Variants of a minibinder against an ArsR family transcriptional regulator

The target is an ArsR family transcriptional regulator from Alphaproteobacteria.

Target sequence: MEIKELEQQAGRASALLKAMSNQSRLMILCQLHNGERSVGELEKIIGLSQSALSQHLARLRRDQLVKTRREAQTIYYSLNGEEAVRIIKTLYDLYCCDSRGSIVA

Starting binder sequence: QYRGPPAAVRDAFRRAARGYRRYKRLARKESLSDPEMHAKVDAQAAMMEARSALGIPEADDDAEAERQLNDYGFRFAREFPNQ

Backbone model:
Amino acid sequence: MEIKELEQQAGRASALLKAMSNQSRLMILCQLHNGERSVGELEKIIGLSQSALSQHLARLRRDQLVKTRREAQTIYYSLNGEEAVRIIKTLYDLYCCDSRGSIVA
Amino acid sequence: QYRGPPAAVRDAFRRAARGYRRYKRLARKESLSDPEMHAKVDAQAAMMEARSALGIPEADDDAEAERQLNDYGFRFAREFPNQ
Repeated sequence: MEIKELEQQAGRASALLKAMSNQSRLMILCQLHNGERSVGELEKIIGLSQSALSQHLARLRRDQLVKTRREAQTIYYSLNGEEAVRIIKTLYDLYCCDSRGSIVA
Repeated sequence: QYRGPPAAVRDAFRRAARGYRRYKRLARKESLSDPEMHAKVDAQAAMMEARSALGIPEADDDAEAERQLNDYGFRFAREFPNQ
């Protein structure tokens, strides 16, 4: 791999990791590991204000880590892209993690 | 200072300003329904994308974000008055 190509791939990976490097955003992504959840469900599980949640969701959406589906008056979020799915699965497997709040199911 | 041809810069600026206005209107509400929350997230994401395309750094708060957009638009209009 040429050095310029390696730099480009590192830039892509760095952006992904920066998007995930916040505890609240990581918890959101972990809650989406098993499927979609509505905005209302995420509010209840994560315990953030609507303002804080919207900021995190906007960051995740801009960085293409989440996607949305509308059903009547409900908006569902889910993981977007193989990279997000694989990284979140790996972190989930490594931590078995009550500390993230995502495994009570 | 400017990322791309003047028409592309103007289009990105218009997207950023539009996203900011929608975000600001929704951000004033104390409680949002799911569709309103979705619209707020969309506006925030669109604003972030457009600001990144313009090379504008992340703002610490809404007042700074507004100043940055106003300053950017003013400088662009002076440099490219027919755009």

All structures here are computed models, and every effect on binding is predicted from them rather than measured.

The first mutant combines the binder changes P35I and M48E. P35 rests against target Q73, and M48 against target A58, R59 and R62. The mutant ranks lower than the start, which remains the running best. I35 extends to target R70 and I75, but E48 only grazes A58 and R62. Lost nonpolar contact at position 48 may be the cost, even with arginines near the new carboxylate.

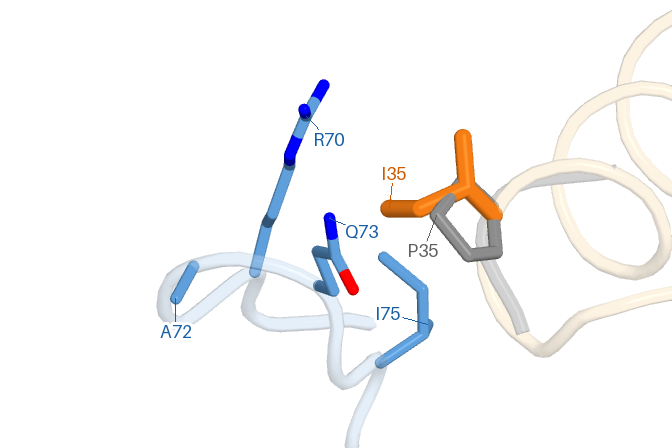
P35I with target R70, Q73 and I75, showing the old side chain in gray, the new one in orange and target residues in blue. In every panel, a dashed line is a polar contact in that particular model; the text follows the consensus of the predictions, so the two can differ.

M37W and E49A replace a methionine lying against target V39, Q50, L53 and S54 and a glutamate in marginal contact with target R62. The calculation disfavors the pair. The binder cannot be placed reliably, so its new contacts are unknown; tryptophan may be too bulky for the methionine's site.

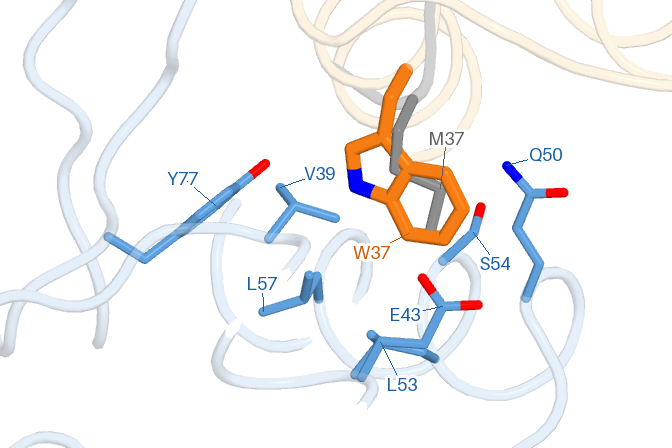
M37W among target V39, Q50, L53, S54 and L57.

M37V alters the same methionine, while H38Q replaces a histidine touching target T68 and I75. This mutant ranks far worse and also lacks a dependable binding geometry. A short, branched valine may fail to span the surface that methionine covers, although H38Q could contribute.

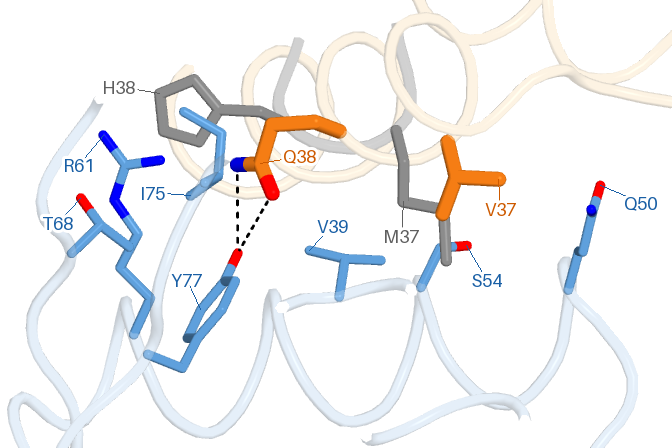
M37V and H38Q with target V39, Q50, S54, T68 and I75.

S31P changes a loop residue that brushes target Q50, and M48L changes the side chain against target A58, R59 and R62. The pair is predicted to stabilize the complex, and the mutant becomes the running best. Both new residues keep their predecessors' contacts. Leucine may suit the helix and the aliphatic stems of the arginines, and proline may stiffen the loop, but their effects cannot be separated.

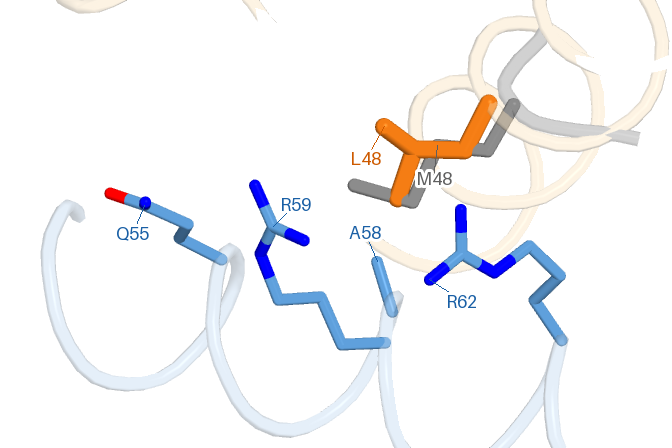
M48L beside target A58, R59 and R62.

On this background, E30H removes a glutamate hydrogen-bonded to target S51, and D34T removes an aspartate that touches target T74 and lies near the like-charged target E43. Predicted affinity is much lower. No reliable arrangement of the complex emerges. Any relief of charge repulsion is apparently outweighed, perhaps by disturbance of the contacts where the binder's loop enters helix 2.

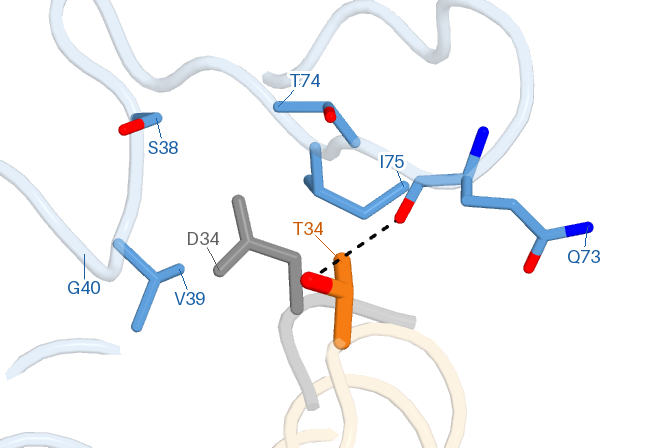
D34T near target V39, G40, T74 and I75.

M37S shortens the side chain against target V39, Q50, L53 and S54, while V41M lengthens the one against target S54, L57 and A58. The calculation strongly disfavors this mutant and leaves its placement uncertain. Serine probably gives up hydrophobic contact that a methionine one helical turn away cannot restore.

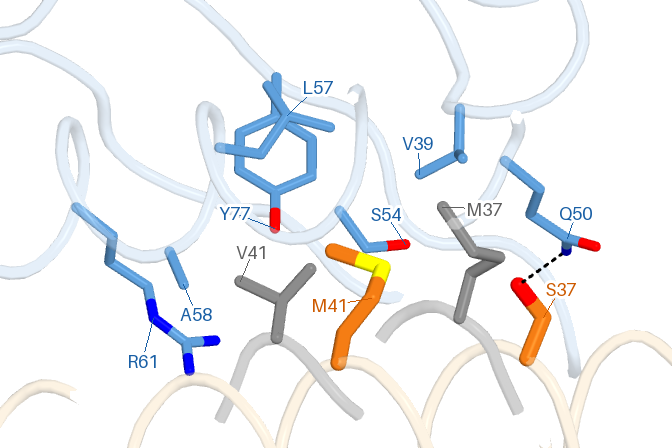
V41M and M37S with target V39, Q50, S54, L57 and A58.

F13K in helix 1 and E66R in helix 3 replace residues with no persistent target contact. The mutant ranks far higher, and both changes enter the running best. R66 lies against target Q55 and hydrogen-bonds to it. Binder D62 gains hydrogen bonds to target N22 and, through the backbone, Q55, while binder S52 gains one to target R62. Engagement of helix 3 is a plausible reason, though an indirect effect of K13, still without lasting contact, is possible.

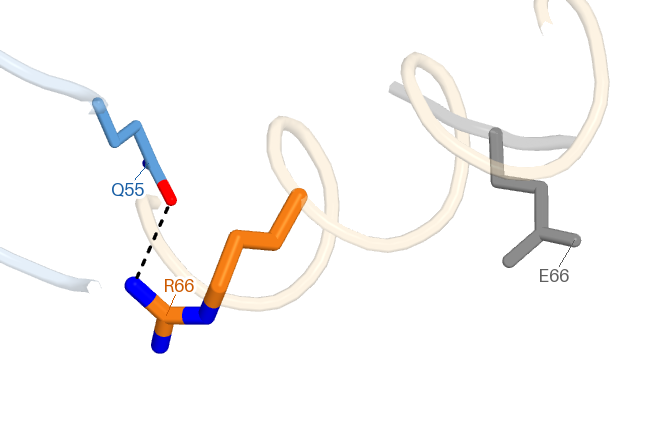
E66R and target Q55, with the previous binder superimposed on the new pose.

M37E puts a charge in place of the methionine against target V39, Q50, L53 and S54, and H38F replaces the histidine against target T68 and I75. Together they are predicted to destabilize the complex greatly. F38 keeps the histidine's partners, but E37 retains only Q50, and binder K40 and Q44 lose their packing with target S54. A carboxylate seems poorly suited to this partly hydrophobic site.

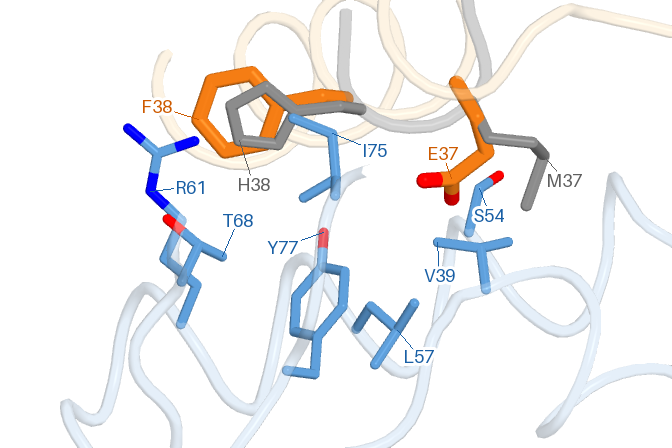
M37E and H38F with target V39, S54, T68 and I75.

Q44S shortens a glutamine that touches and hydrogen-bonds to target S54, and L48Y enlarges the leucine against target A58, R59 and R62. The mutant ranks worse. Y48 keeps the same neighbors, whereas S44 loses the hydrogen bond and only skims target S54, Q55 and A58. Serine is probably too short, although tyrosine may also shift the helix, since binder A45 loses contact with target A58.

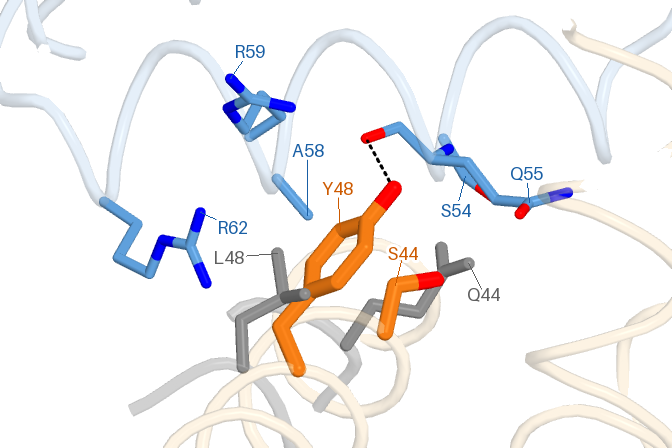
L48Y and Q44S along target S54, Q55, A58, R59 and R62.

V41I and A45Y add bulk to helix 2, where V41 meets target S54, L57 and A58 and A45 meets A58. Predicted affinity is essentially unchanged, and the running best stands. I41 additionally reaches target Y77, and Y45 lies against target R61 and R62. These gains may be offset by losses, as binder D34 loses contacts with target T74 and I75, and binder P35 with target R70.

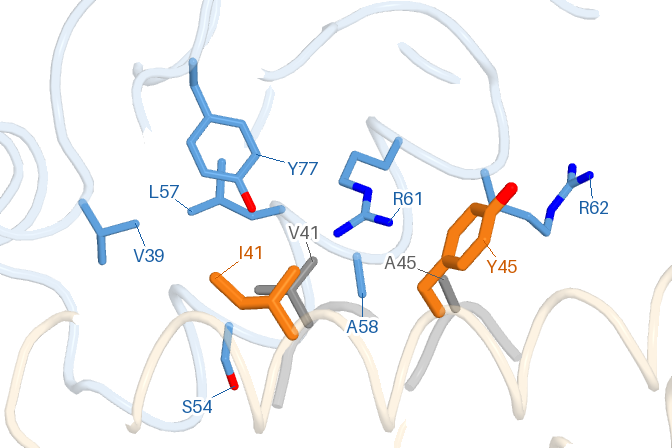
V41I and A45Y with target L57, A58, R61, R62 and Y77.

A45L replaces the alanine beside target A58, and R66K replaces the arginine bonded to target Q55. The mutant ranks about level with the running best and is not retained. L45 contacts target R61 and R62, while K66 hydrogen-bonds to target S51, which loses its bonds to binder E30 and K40. The result suggests an even exchange of contacts.

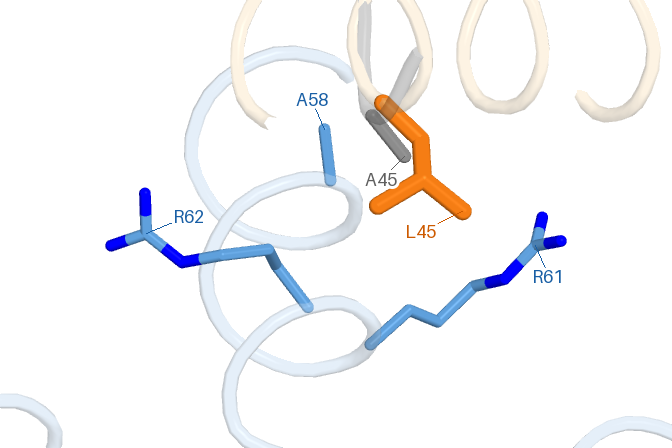
A45L beside target A58, R61 and R62.

H38L changes the histidine against target T68 and I75, and R51I changes a helix 2 arginine with no sustained target contact. This pair is favored by the calculation and is carried forward in the running best. L38 touches only I75, but binder D34, Q44 and A45 gain contacts with target V39, A58 and R61, respectively, as hydrogen bonds to target S51 and R62 are lost. Leucine may let the helix settle against a nonpolar surface, although I51 could act indirectly.

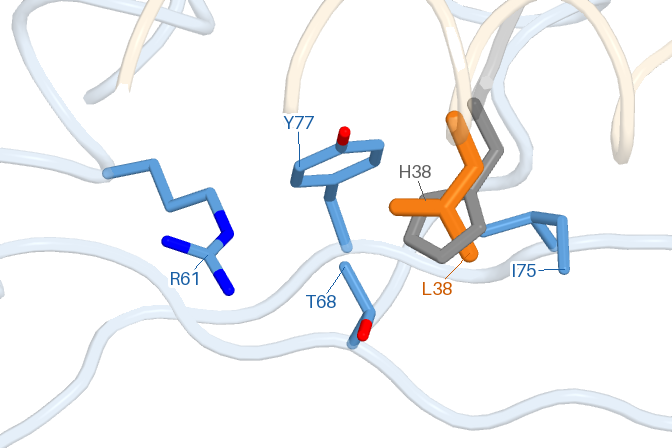
H38L with target R61, T68, I75 and Y77.

M37F introduces a ring where methionine meets target V39, Q50, L53 and S54, and R66D reverses the charge of the residue bonded to target Q55. Predicted affinity is lower. F37 nevertheless keeps those neighbors and adds target L57, and salt bridges form from D66 to target R59 and from binder D62 to target R25. The contacts do not clearly explain the result, though binder positions 62 and 66 both lose hydrogen bonds to Q55.

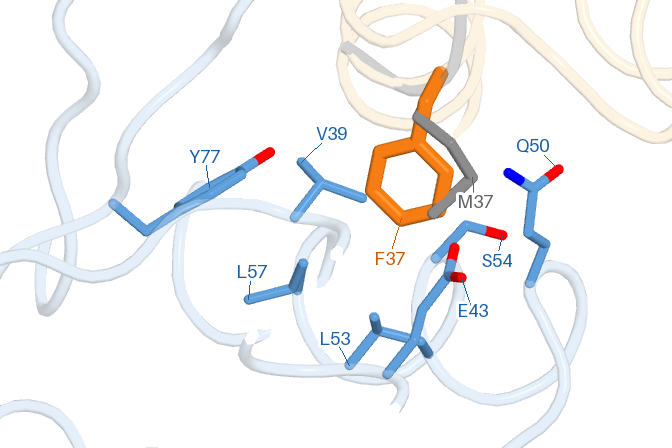
M37F among target V39, Q50, L53, S54 and L57.

D34E lengthens an aspartate that contacts target V39, T74 and I75 and bonds to the I75 backbone. It comes with Q44Y, at the glutamine that bonds to target S54 and touches A58. The mutant ranks far lower. E34 keeps its contacts and adds a bond to the target G40 backbone, while Y44 leaves S54 and lies against target Q55 and A58. Losing the S54 bond, along with that from binder D62 to target N22, may account for the drop.

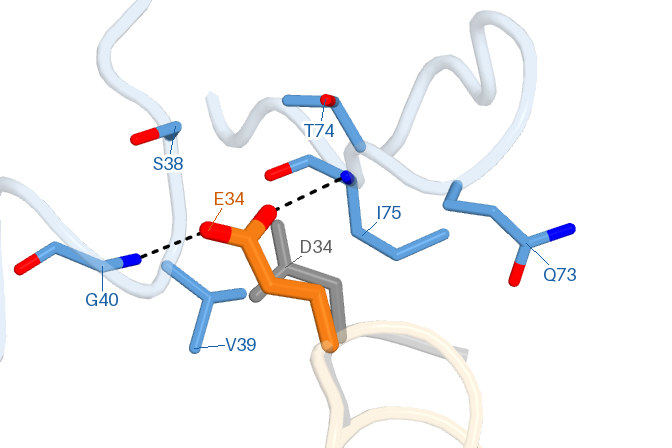
D34E near target V39, G40, T74 and I75.

E49Y replaces a glutamate resting on target R62, and R66H replaces the arginine bonded to target Q55. The calculation shows no clear preference, so neither change is kept. Y49 makes only faint contact with R62, and H66 preserves the Q55 hydrogen bond. Position 66 therefore appears not to require arginine specifically.

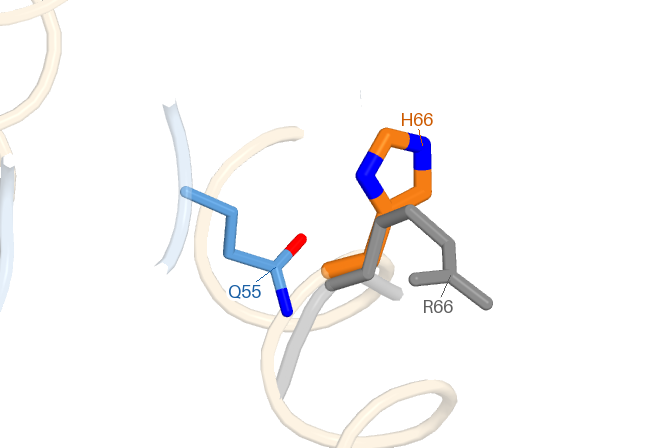
R66H beside target Q55.

P35E replaces the proline against target R70 and Q73, and Q44Y again replaces the glutamine bonded to target S54. A large destabilization of the complex is predicted. E35 forms a salt bridge with R70, but Y44 again trades S54 for Q55, and binder D62 and R66 lose their hydrogen bonds to the target. The recurrence points toward tyrosine at position 44, although neither mutant tests it alone.

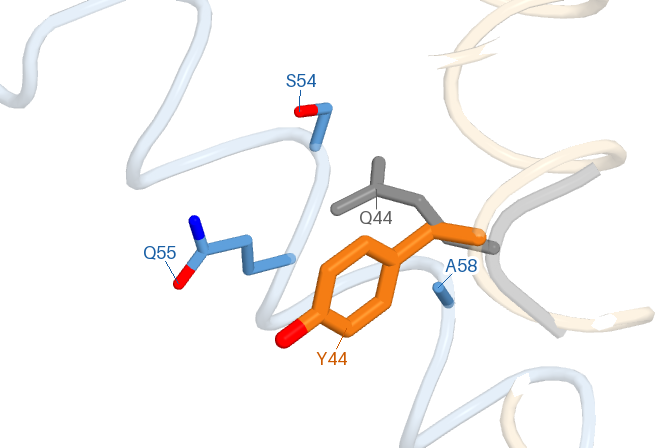
Q44Y with target S54, Q55 and A58.

A45S adds a hydroxyl to the alanine against target A58 and R61, and E58Q neutralizes a binder loop glutamate salt-bridged to target R59 and R62. Predicted affinity stays about the same, and the running best is unchanged. S45 keeps its neighbors and hydrogen-bonds to the R62 backbone, while Q58 lies against R59 and hydrogen-bonds to R62. These new bonds may compensate for the lost salt bridges.

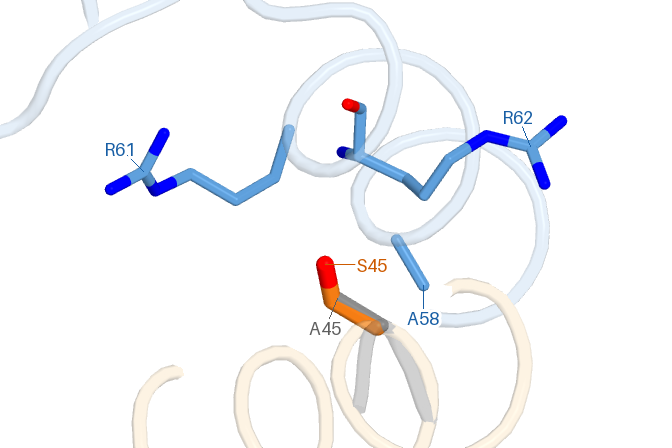
A45S beside target A58, R61 and R62.

D42Y removes an aspartate salt-bridged to target R61, and Q44H places an imidazole ring at the glutamine bonded to target S54. The pair is strongly disfavored by the calculation. Y42 touches R61 without the charge pairing, and H44 contacts target Q55 and A58 without bonding to S54. Simple packing seems a poor substitute for one or both polar interactions.

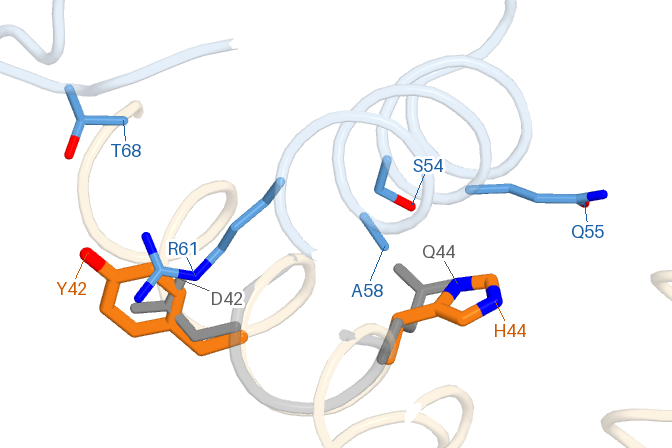
Q44H and D42Y with target S54, Q55, A58 and R61.

E30Q neutralizes a loop glutamate in light contact with target Q50 and S51, and K40T shortens a lysine that touches and hydrogen-bonds to target S54. The mutant ranks roughly even with the running best and is not carried forward. Q30 has no lasting target contact, and T40 only grazes S54. The lysine's bond to S54 thus appears dispensable in this setting.

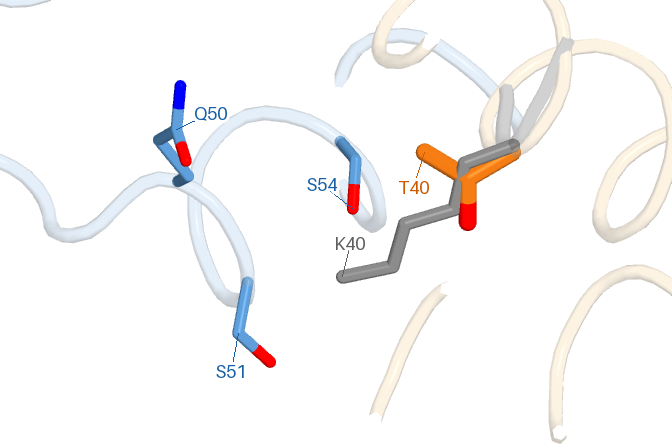
K40T near target Q50, S51 and S54.

The best design overall carries F13K, S31P, H38L, M48L, R51I and E66R. It ranks far higher than the start, and its interface is modeled with confidence.

Final binder sequence: QYRGPPAAVRDAKRRAARGYRRYKRLARKEPLSDPEMLAKVDAQAAMLEAISALGIPEADDDAEARRQLNDYGFRFAREFPNQ

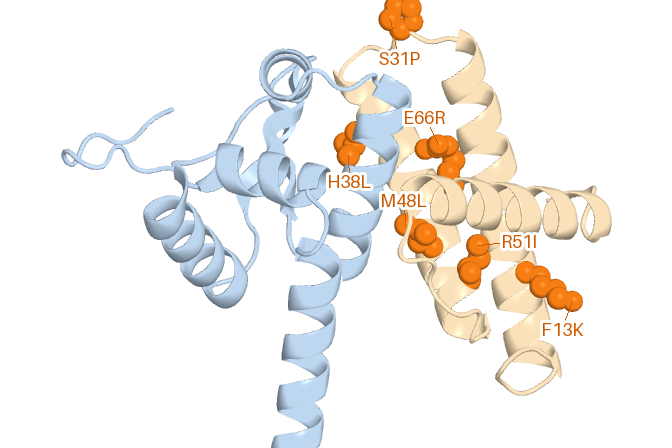
The whole final complex, with the target in pale blue, the binder in pale orange and the side chains that differ from the start as orange spheres.

Against this target, the predictions favor a largely nonpolar face on binder helix 2: methionine at 37 against target V39 and L53, leucine at 38 against target I75, valine or isoleucine at 41 against target L57, and leucine at 48 against target A58, R59 and R62. Around that face they favor keeping binder D34 bonded to the target I75 backbone, D42 paired with target R61 and Q44 bonded to target S54. On helix 3, the preferred designs bond binder D62 to target N22 and place a hydrogen-bond donor, whether arginine, histidine or lysine, at 66 near target Q55 or S51. Binder positions 40, 45, 49 and 58 appear more tolerant. The calculation disfavors mutants with a short, charged or aromatic residue at 37, serine or a ring at 44, or an acid at 48 or 66, even where new salt bridges form. Because every mutant combines two changes, these preferences for individual positions remain inferences.